# A nanobody against a GNAT family acetyltransferase

A tryptophan sits on a strand of our target, a GNAT family acetyltransferase from Lachnospiraceae, among aromatic and aliphatic neighbours. This patch and the helices and loops beside it form the site for a nanobody. All structures and binding effects here are computed; none is measured.

Target: MRVVLKPVERDDITDKVMARFEQPQTTYYFITNGDEEVGVIRIVDKKDGSRKRISPIWVMSEYRNKGYARQAILEAERVYGANDWCLETILQEKGNLHLYESLGYHQTGRIDKINDRMDIVYYEKD

Starting nanobody: QVQLVESGGGLVQAGGTLKLSCAASGSSFKISSMAWYRQAPGKQRELVASITSGGSTEYADSVKGRFTISKDNAENTLYLRMNSLKPEDTAVYYCKATLKLGFLTLKYWGQGTQVTVSS

The two are predicted to dock like this:
Amino acid sequence: MRVVLKPVERDDITDKVMARFEQPQTTYYFITNGDEEVGVIRIVDKKDGSRKRISPIWVMSEYRNKGYARQAILEAERVYGANDWCLETILQEKGNLHLYESLGYHQTGRIDKINDRMDIVYYEKD
Amino acid sequence: QVQLVESGGGLVQAGGTLKLSCAASGSSFKISSMAWYRQAPGKQRELVASITSGGSTEYADSVKGRFTISKDNAENTLYLRMNSLKPEDTAVYYCKATLKLGFLTLKYWGQGTQVTVSS
């Protein structure tokens, strides 16, 4: 497995996404393995001393639990630097929590209740 | 990346019939909807018909009752059957695919196929 982050082309972006896509701090990537595109990740890097943000990451259901999300995050760290990251995720998705914790992320303690089935938890990595 | 290749265009007399095809390939991602657009000289590209993965269809008023959109899910091929063609239907016809990838929506276009309807 050799995961590479491949930038999403501007010509492929819909009008609904274009405003966010054109923000200079935001980059959208395909998560790729060889010729296969298995997911997408959005990275926000303001380059102002604030934490870099994964916002968010998505892997196609057929490719989940095979290490693609882990490798995409490791590749982002190689490209952007390993320190000073943040993200948020759904508390009820326990596999994602274990993934981030295994990569050195720690819960901040902030939890936002959205509904009876969804709470948002916040993670940071120094 | 999705590649879209249209075929089936050509020259036809008014009142005639054509069937356009659009073959989709090149990506593991599932296509959420497909559509036909057309662009006549000097005009903006306009929606002709669309179909979702669930089979819901929409048509431009100008083609209702004359055109039929369909999709072969097994072959990832989109079709447009055009009956009772009029000179006003003359245009380059483009295939469009829309993908929803979790939080991201992408679009892809084919290169188009010319349809010319003579009087």

Numbering is sequential along each chain, with no antibody scheme. That tryptophan is the target's W58, and the binder's F29 in CDR1 and L101 and F103 in CDR3 all touch it. Binder residues 105 to 108 run alongside the target's D11 to T14. Each trial modifies the current lead, initially the starting nanobody.

## Trial 1: F29→D/L104→W

Problem: Would F29→D/L104→W be predicted to help or hurt the interaction?

Solution: Hurt, badly. In the current lead, F29 lies against the target's F30, E37, V38, G39, W58 and M60, while L104 meets V17, Y28 and V40. The variant has no reliable placement. A charge on a largely nonpolar patch could be responsible, as could the bulky tryptophan.

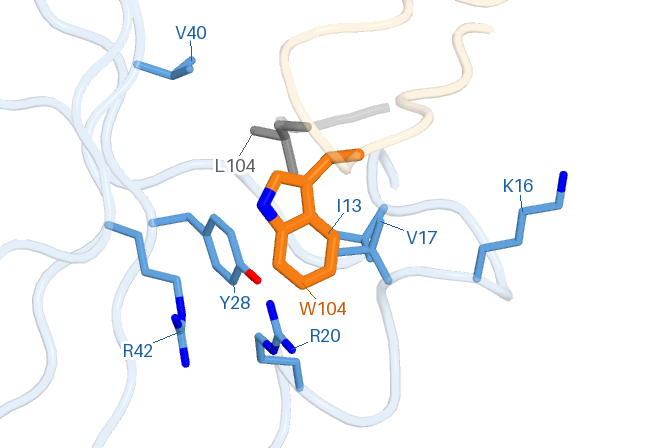
L104→W laid onto the earlier pose near the target's V17, Y28 and V40, with the old side chain gray, the new one orange and target residues blue. These views use one predicted model apiece and draw its polar contacts as dashes; only those that persist from model to model count as bonds in the text.

## Trial 2: T105→Q/K107→Q

Problem: Does T105→Q/K107→Q improve predicted binding, or is it a liability?

Solution: It improves binding in the model. Q105 keeps threonine's contacts with the target's T14 and adds a backbone-to-backbone hydrogen bond there. Q107 gives up lysine's bond to the D11 backbone but stays paired with D12, and binder L104 now reaches I13. Closer backbone pairing may explain the gain, though neither replacement is tested alone. This becomes the current lead.

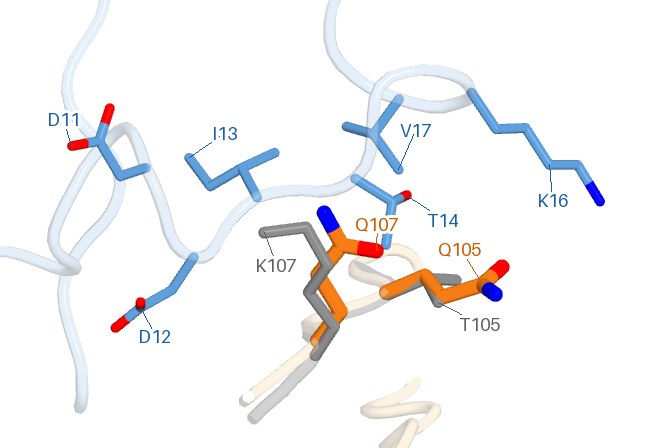
T105→Q/K107→Q beside the target's D11, D12, I13 and T14.

## Trial 3: F29→T/Q105→H

Problem: True or false: F29→T/Q105→H would boost the computed affinity.

Solution: False; it falls steeply. Threonine merely grazes the target's M60, probably too small to cover phenylalanine's patch. H105 keeps the backbone pairing with T14 and touches V17, but loses glutamine's other T14 contacts. Binder S28 also loses a hydrogen bond to the E37 backbone, and binder L106 leaves V8 and I13.

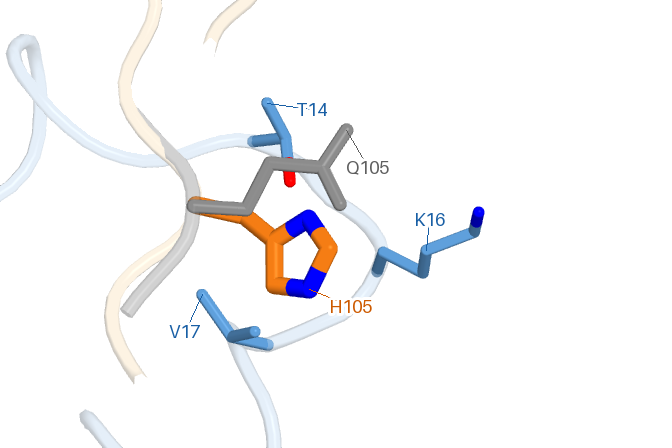
Q105→H near the target's T14, K16 and V17.

## Trial 4: F29→W/G102→W

Problem: Which direction does predicted affinity move with F29→W/G102→W?

Solution: Downward, a long way. W29 retains the target's F30, E37 and M60 but misses V38, G39 and W58. In CDR3, W102 rests on P56 and W58, which glycine hardly reaches, while neighbouring L101 and F103 lose V40 and I41 respectively. The larger rings seem to disturb the existing fit.

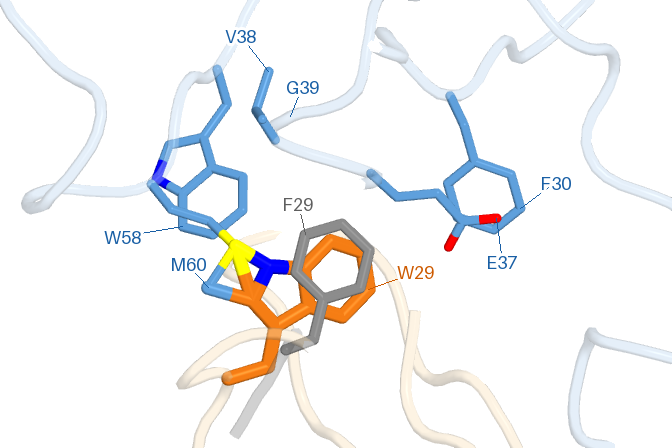
F29→W among the target's F30, E37, W58 and M60.

## Trial 5: F29→L/L106→A/Y108→I

Problem: Does F29→L/L106→A/Y108→I show enhanced modelled affinity over the current lead?

Solution: No, greatly diminished. Besides changing F29, it shrinks L106, which contacts the target's V8, D12, I13 and F30, and Y108, which rests on D12. No dependable complex emerges. Lost packing is a plausible cause, but we cannot apportion it.

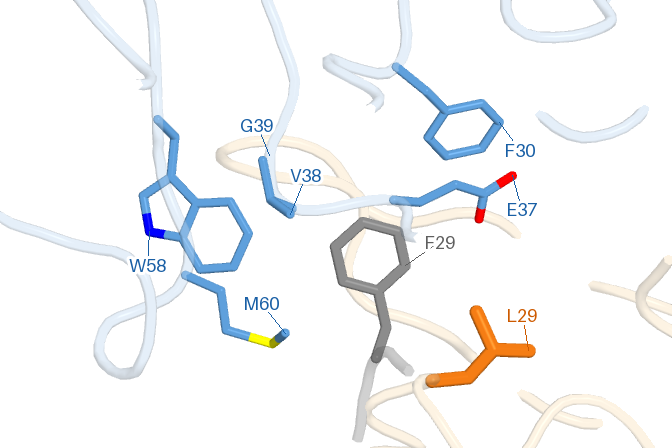
F29→L laid onto the earlier pose by the target's F30, W58 and M60.

## Trial 6: F29→Y/L101→I/F103→Y

Problem: After F29→Y/L101→I/F103→Y, is the binder expected to attach better?

Solution: No, less well. Y29 hydrogen-bonds to the target's E37 backbone but keeps only M60 of its packing partners. I101 adds F30 and G39 to leucine's V40 and W58. Y103 stays against Y28, V40, P56 and W58 and bonds to the R42 and P56 backbones, but loses I41 and I57. The new hydrogen bonds apparently do not repay the lost packing.

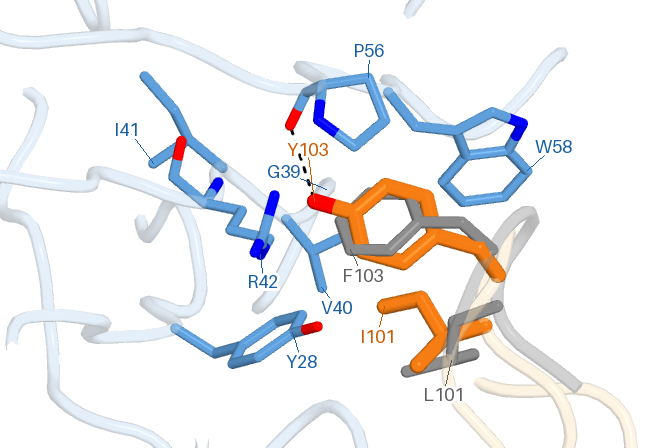
F103→Y and L101→I by the target's Y28, V40, R42, P56 and W58.

## Trial 7: F29→L/F103→R

Problem: Would F29→L/F103→R help or hurt in the model?

Solution: Hurt, severely. F103 normally nestles among the target's Y28, V40, I41, R42, P56, I57 and W58. With both phenylalanines replaced, the binder cannot be placed with confidence. Arginine may suit this mostly nonpolar pocket poorly, especially beside the positive R42.

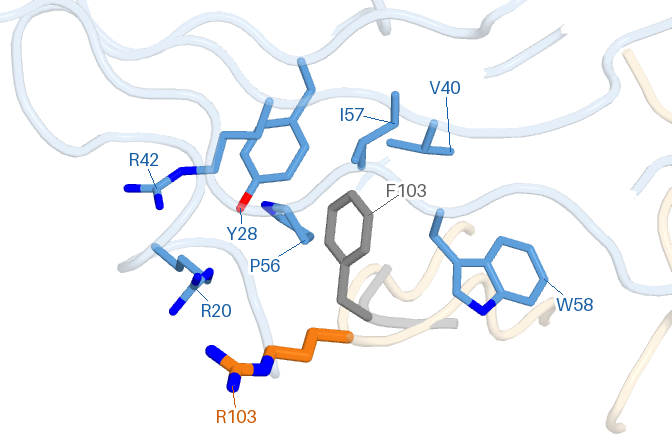
F103→R near the target's Y28, V40, R42 and W58.

## Trial 8: S27→H/F103→M

Problem: Is S27→H/F103→M a predicted improvement or a liability?

Solution: A serious liability. In CDR1, S27 only brushes the target's E37, whereas F103 fills its pocket; the variant yields no trustworthy pose. Flexible methionine may be a poor substitute for a flat ring, though histidine could share the blame.

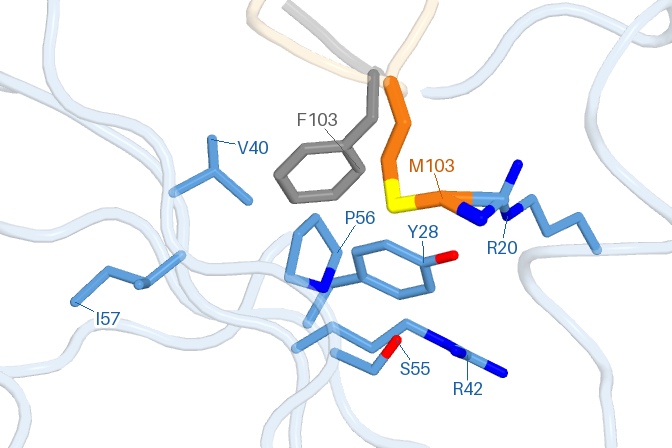
F103→M near the target's Y28, V40, R42 and P56.

## Trial 9: L101→I/F103→D

Problem: True or false: L101→I/F103→D would raise predicted affinity.

Solution: False; it goes down. I101 keeps leucine's partners, the target's V40 and W58, while D103 retains only P56, and binder S28 loses its bond to E37. The vacated pocket is the likely cost. Why this variant suffers less than the methionine one is unclear from the contacts.

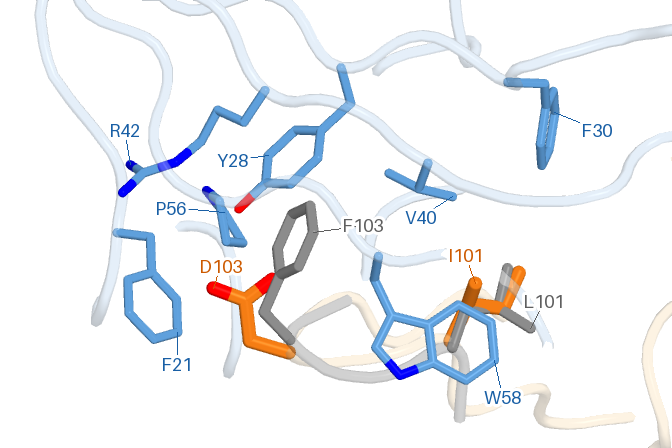
F103→D and L101→I among the target's Y28, V40, P56 and W58.

## Trial 10: F29→L/G102→V

Problem: Which way does computed affinity move with F29→L/G102→V?

Solution: Sharply downward. L29 holds the target's F30, E37 and M60 but loses V38, G39 and W58. V102 gains packing on W58, yet binder L101 leaves V40, and F103 trades I41 and R42 for R20. Hydrogen bonds gained at E37 and T14 seem unable to offset this disruption.

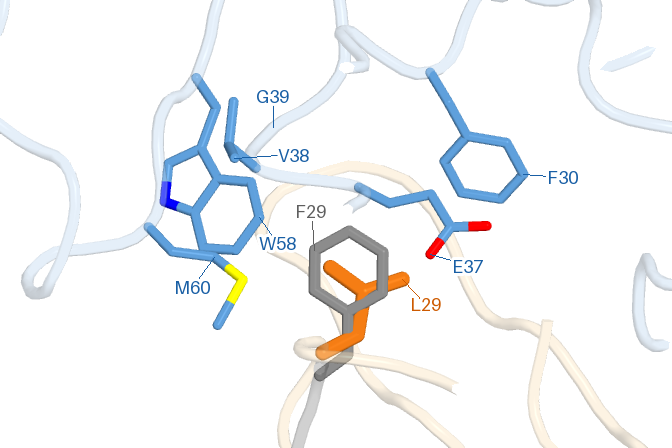
F29→L beside the target's F30, E37, W58 and M60.

## Trial 11: S28→N/G54→S/G102→N

Problem: Does S28→N/G54→S/G102→N show enhanced predicted affinity?

Solution: Yes, enhanced. N28 preserves serine's hydrogen bond to the target's E37 backbone and adds one to Y63, plausibly because its amide reaches farther. N102 settles against W58 more fully than glycine. Position 54, in CDR2, makes no lasting contact before or after. All three replacements enter the current lead.

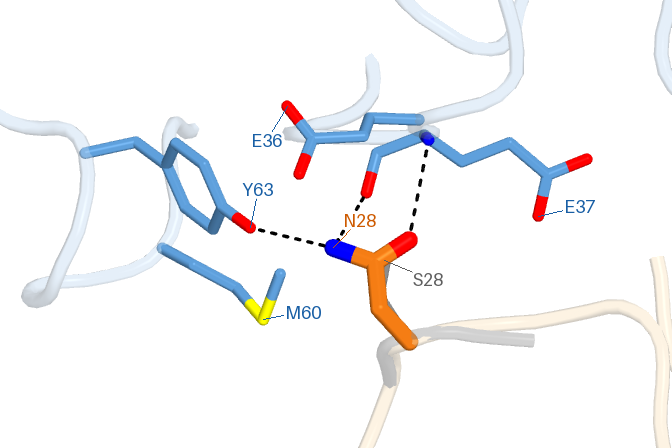
S28→N near the target's E37 and Y63.

## Trial 12: F29→N/L104→Y

Problem: After F29→N/L104→Y, does the modelled binder attach better than before?

Solution: No, far less well. F29's patch receives a small polar amide, and L104's place against the target's I13, Y28 and V40 receives a larger ring. The pose becomes uncertain, and either mismatch could be the reason.

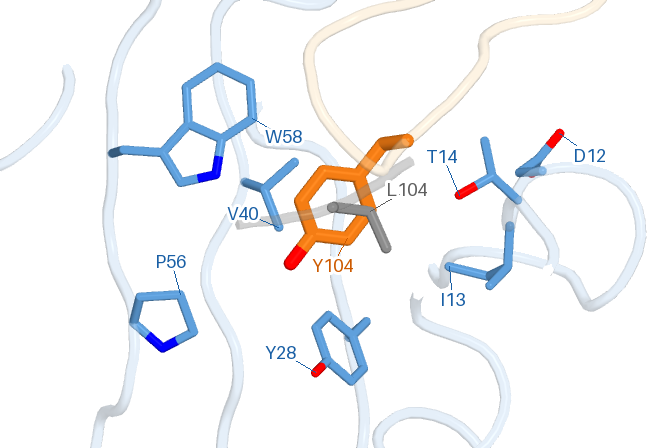
L104→Y near the target's I13, Y28 and V40.

## Trial 13: S33→A/N102→G

Problem: Would S33→A/N102→G be expected to help or hurt?

Solution: Neither, really. Position 33, in CDR1, has no sustained target contact as either residue, and restoring glycine leaves only a faint touch on the target's W58. N102's packing therefore seems to matter little, unless alanine masks its loss. The current lead stands.

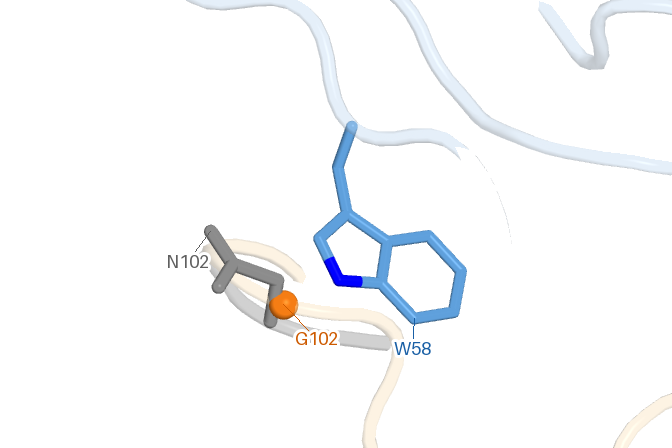
N102→G beside the target's W58.

## Trial 14: S33→A/K100→N

Problem: Does S33→A/K100→N improve computed binding, or is it a liability?

Solution: It improves binding in the model. Neither position holds a contact with the target before or after, so direct contacts offer no explanation. Elsewhere, binder F103 gains the target's F21 and Q105 adds a hydrogen bond to T14, perhaps through a shift in CDR3. Both replacements are carried forward.

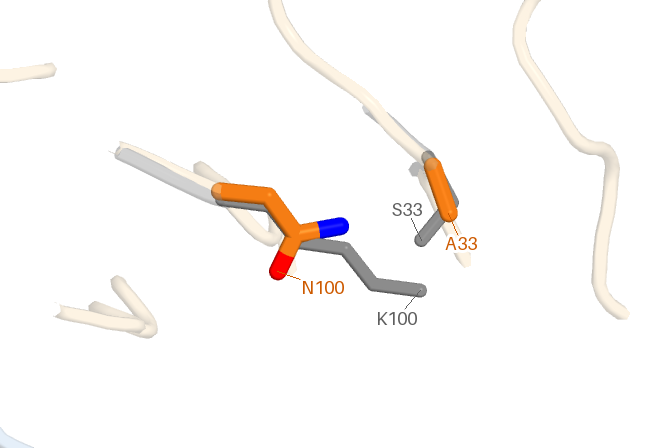
S33→A/K100→N, with no target residue close enough to be drawn.

## Trial 15: F29→Y/N102→T/L106→K

Problem: True or false: F29→Y/N102→T/L106→K would boost predicted affinity.

Solution: False; it drops heavily. The replacements add a hydroxyl at F29's patch, alter the contact with the target's W58, and put a charge where L106 meets V8, I13 and F30. No convincing pose results. Lysine looks ill suited to those nonpolar partners, but it is not tested alone.

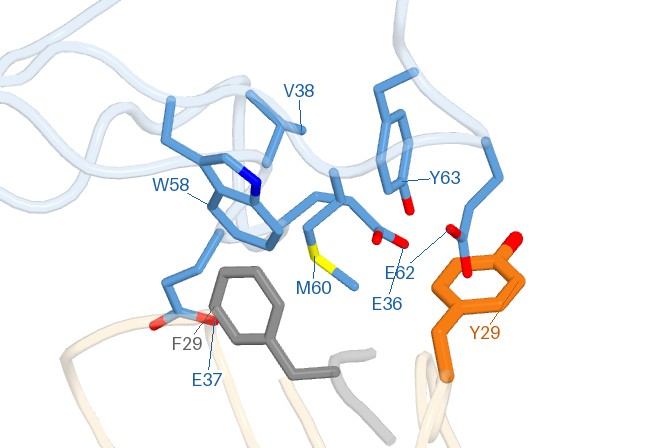
F29→Y near the target's E37, W58, M60 and Y63.

## What this target wants from a binder

The best design comes from trial 14 and carries S28→N/S33→A/G54→S/K100→N/G102→N/T105→Q/K107→Q. Its predicted binding is far better than the starting nanobody's, and its modelled interface is confident.

Final nanobody: QVQLVESGGGLVQAGGTLKLSCAASGSNFKISAMAWYRQAPGKQRELVASITSSGSTEYADSVKGRFTISKDNAENTLYLRMNSLKPEDTAVYYCKATLNLNFLQLQYWGQGTQVTVSS

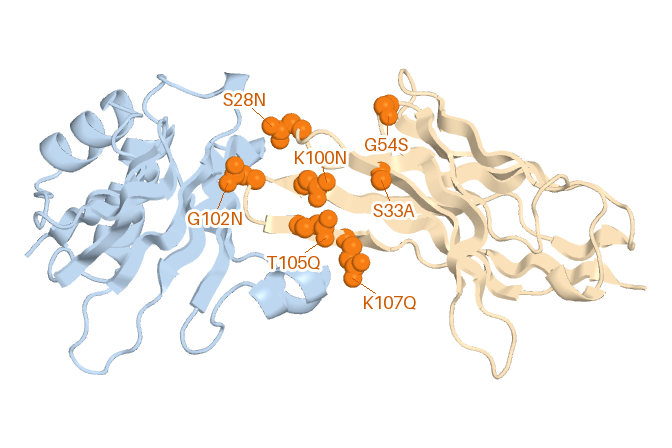
The whole final complex, with the target pale blue, the binder pale orange and side chains that differ from the start as orange spheres.

The predictions favor two phenylalanines around the target's W58: binder F29 on the patch from F30 to M60, and binder F103 in the pocket formed with Y28, V40 and P56. Every variant replacing either fares worse, although each also carries other replacements. The binder's leucines at 101, 104 and 106 supply the surrounding nonpolar packing.

At the edges, the predictions favor neutral polar side chains on the binder: N28 bonding to the target's E37 and Y63, and Q105 and Q107 pairing through their backbones with T14 and D12. Binder position 102 accepts glycine or asparagine, and A33 and N100 together appear to help indirectly.

The models argue against charges in the nonpolar core, larger rings at binder positions 29 and 104, shrinking L106, and trading phenylalanine packing for hydrogen bonds.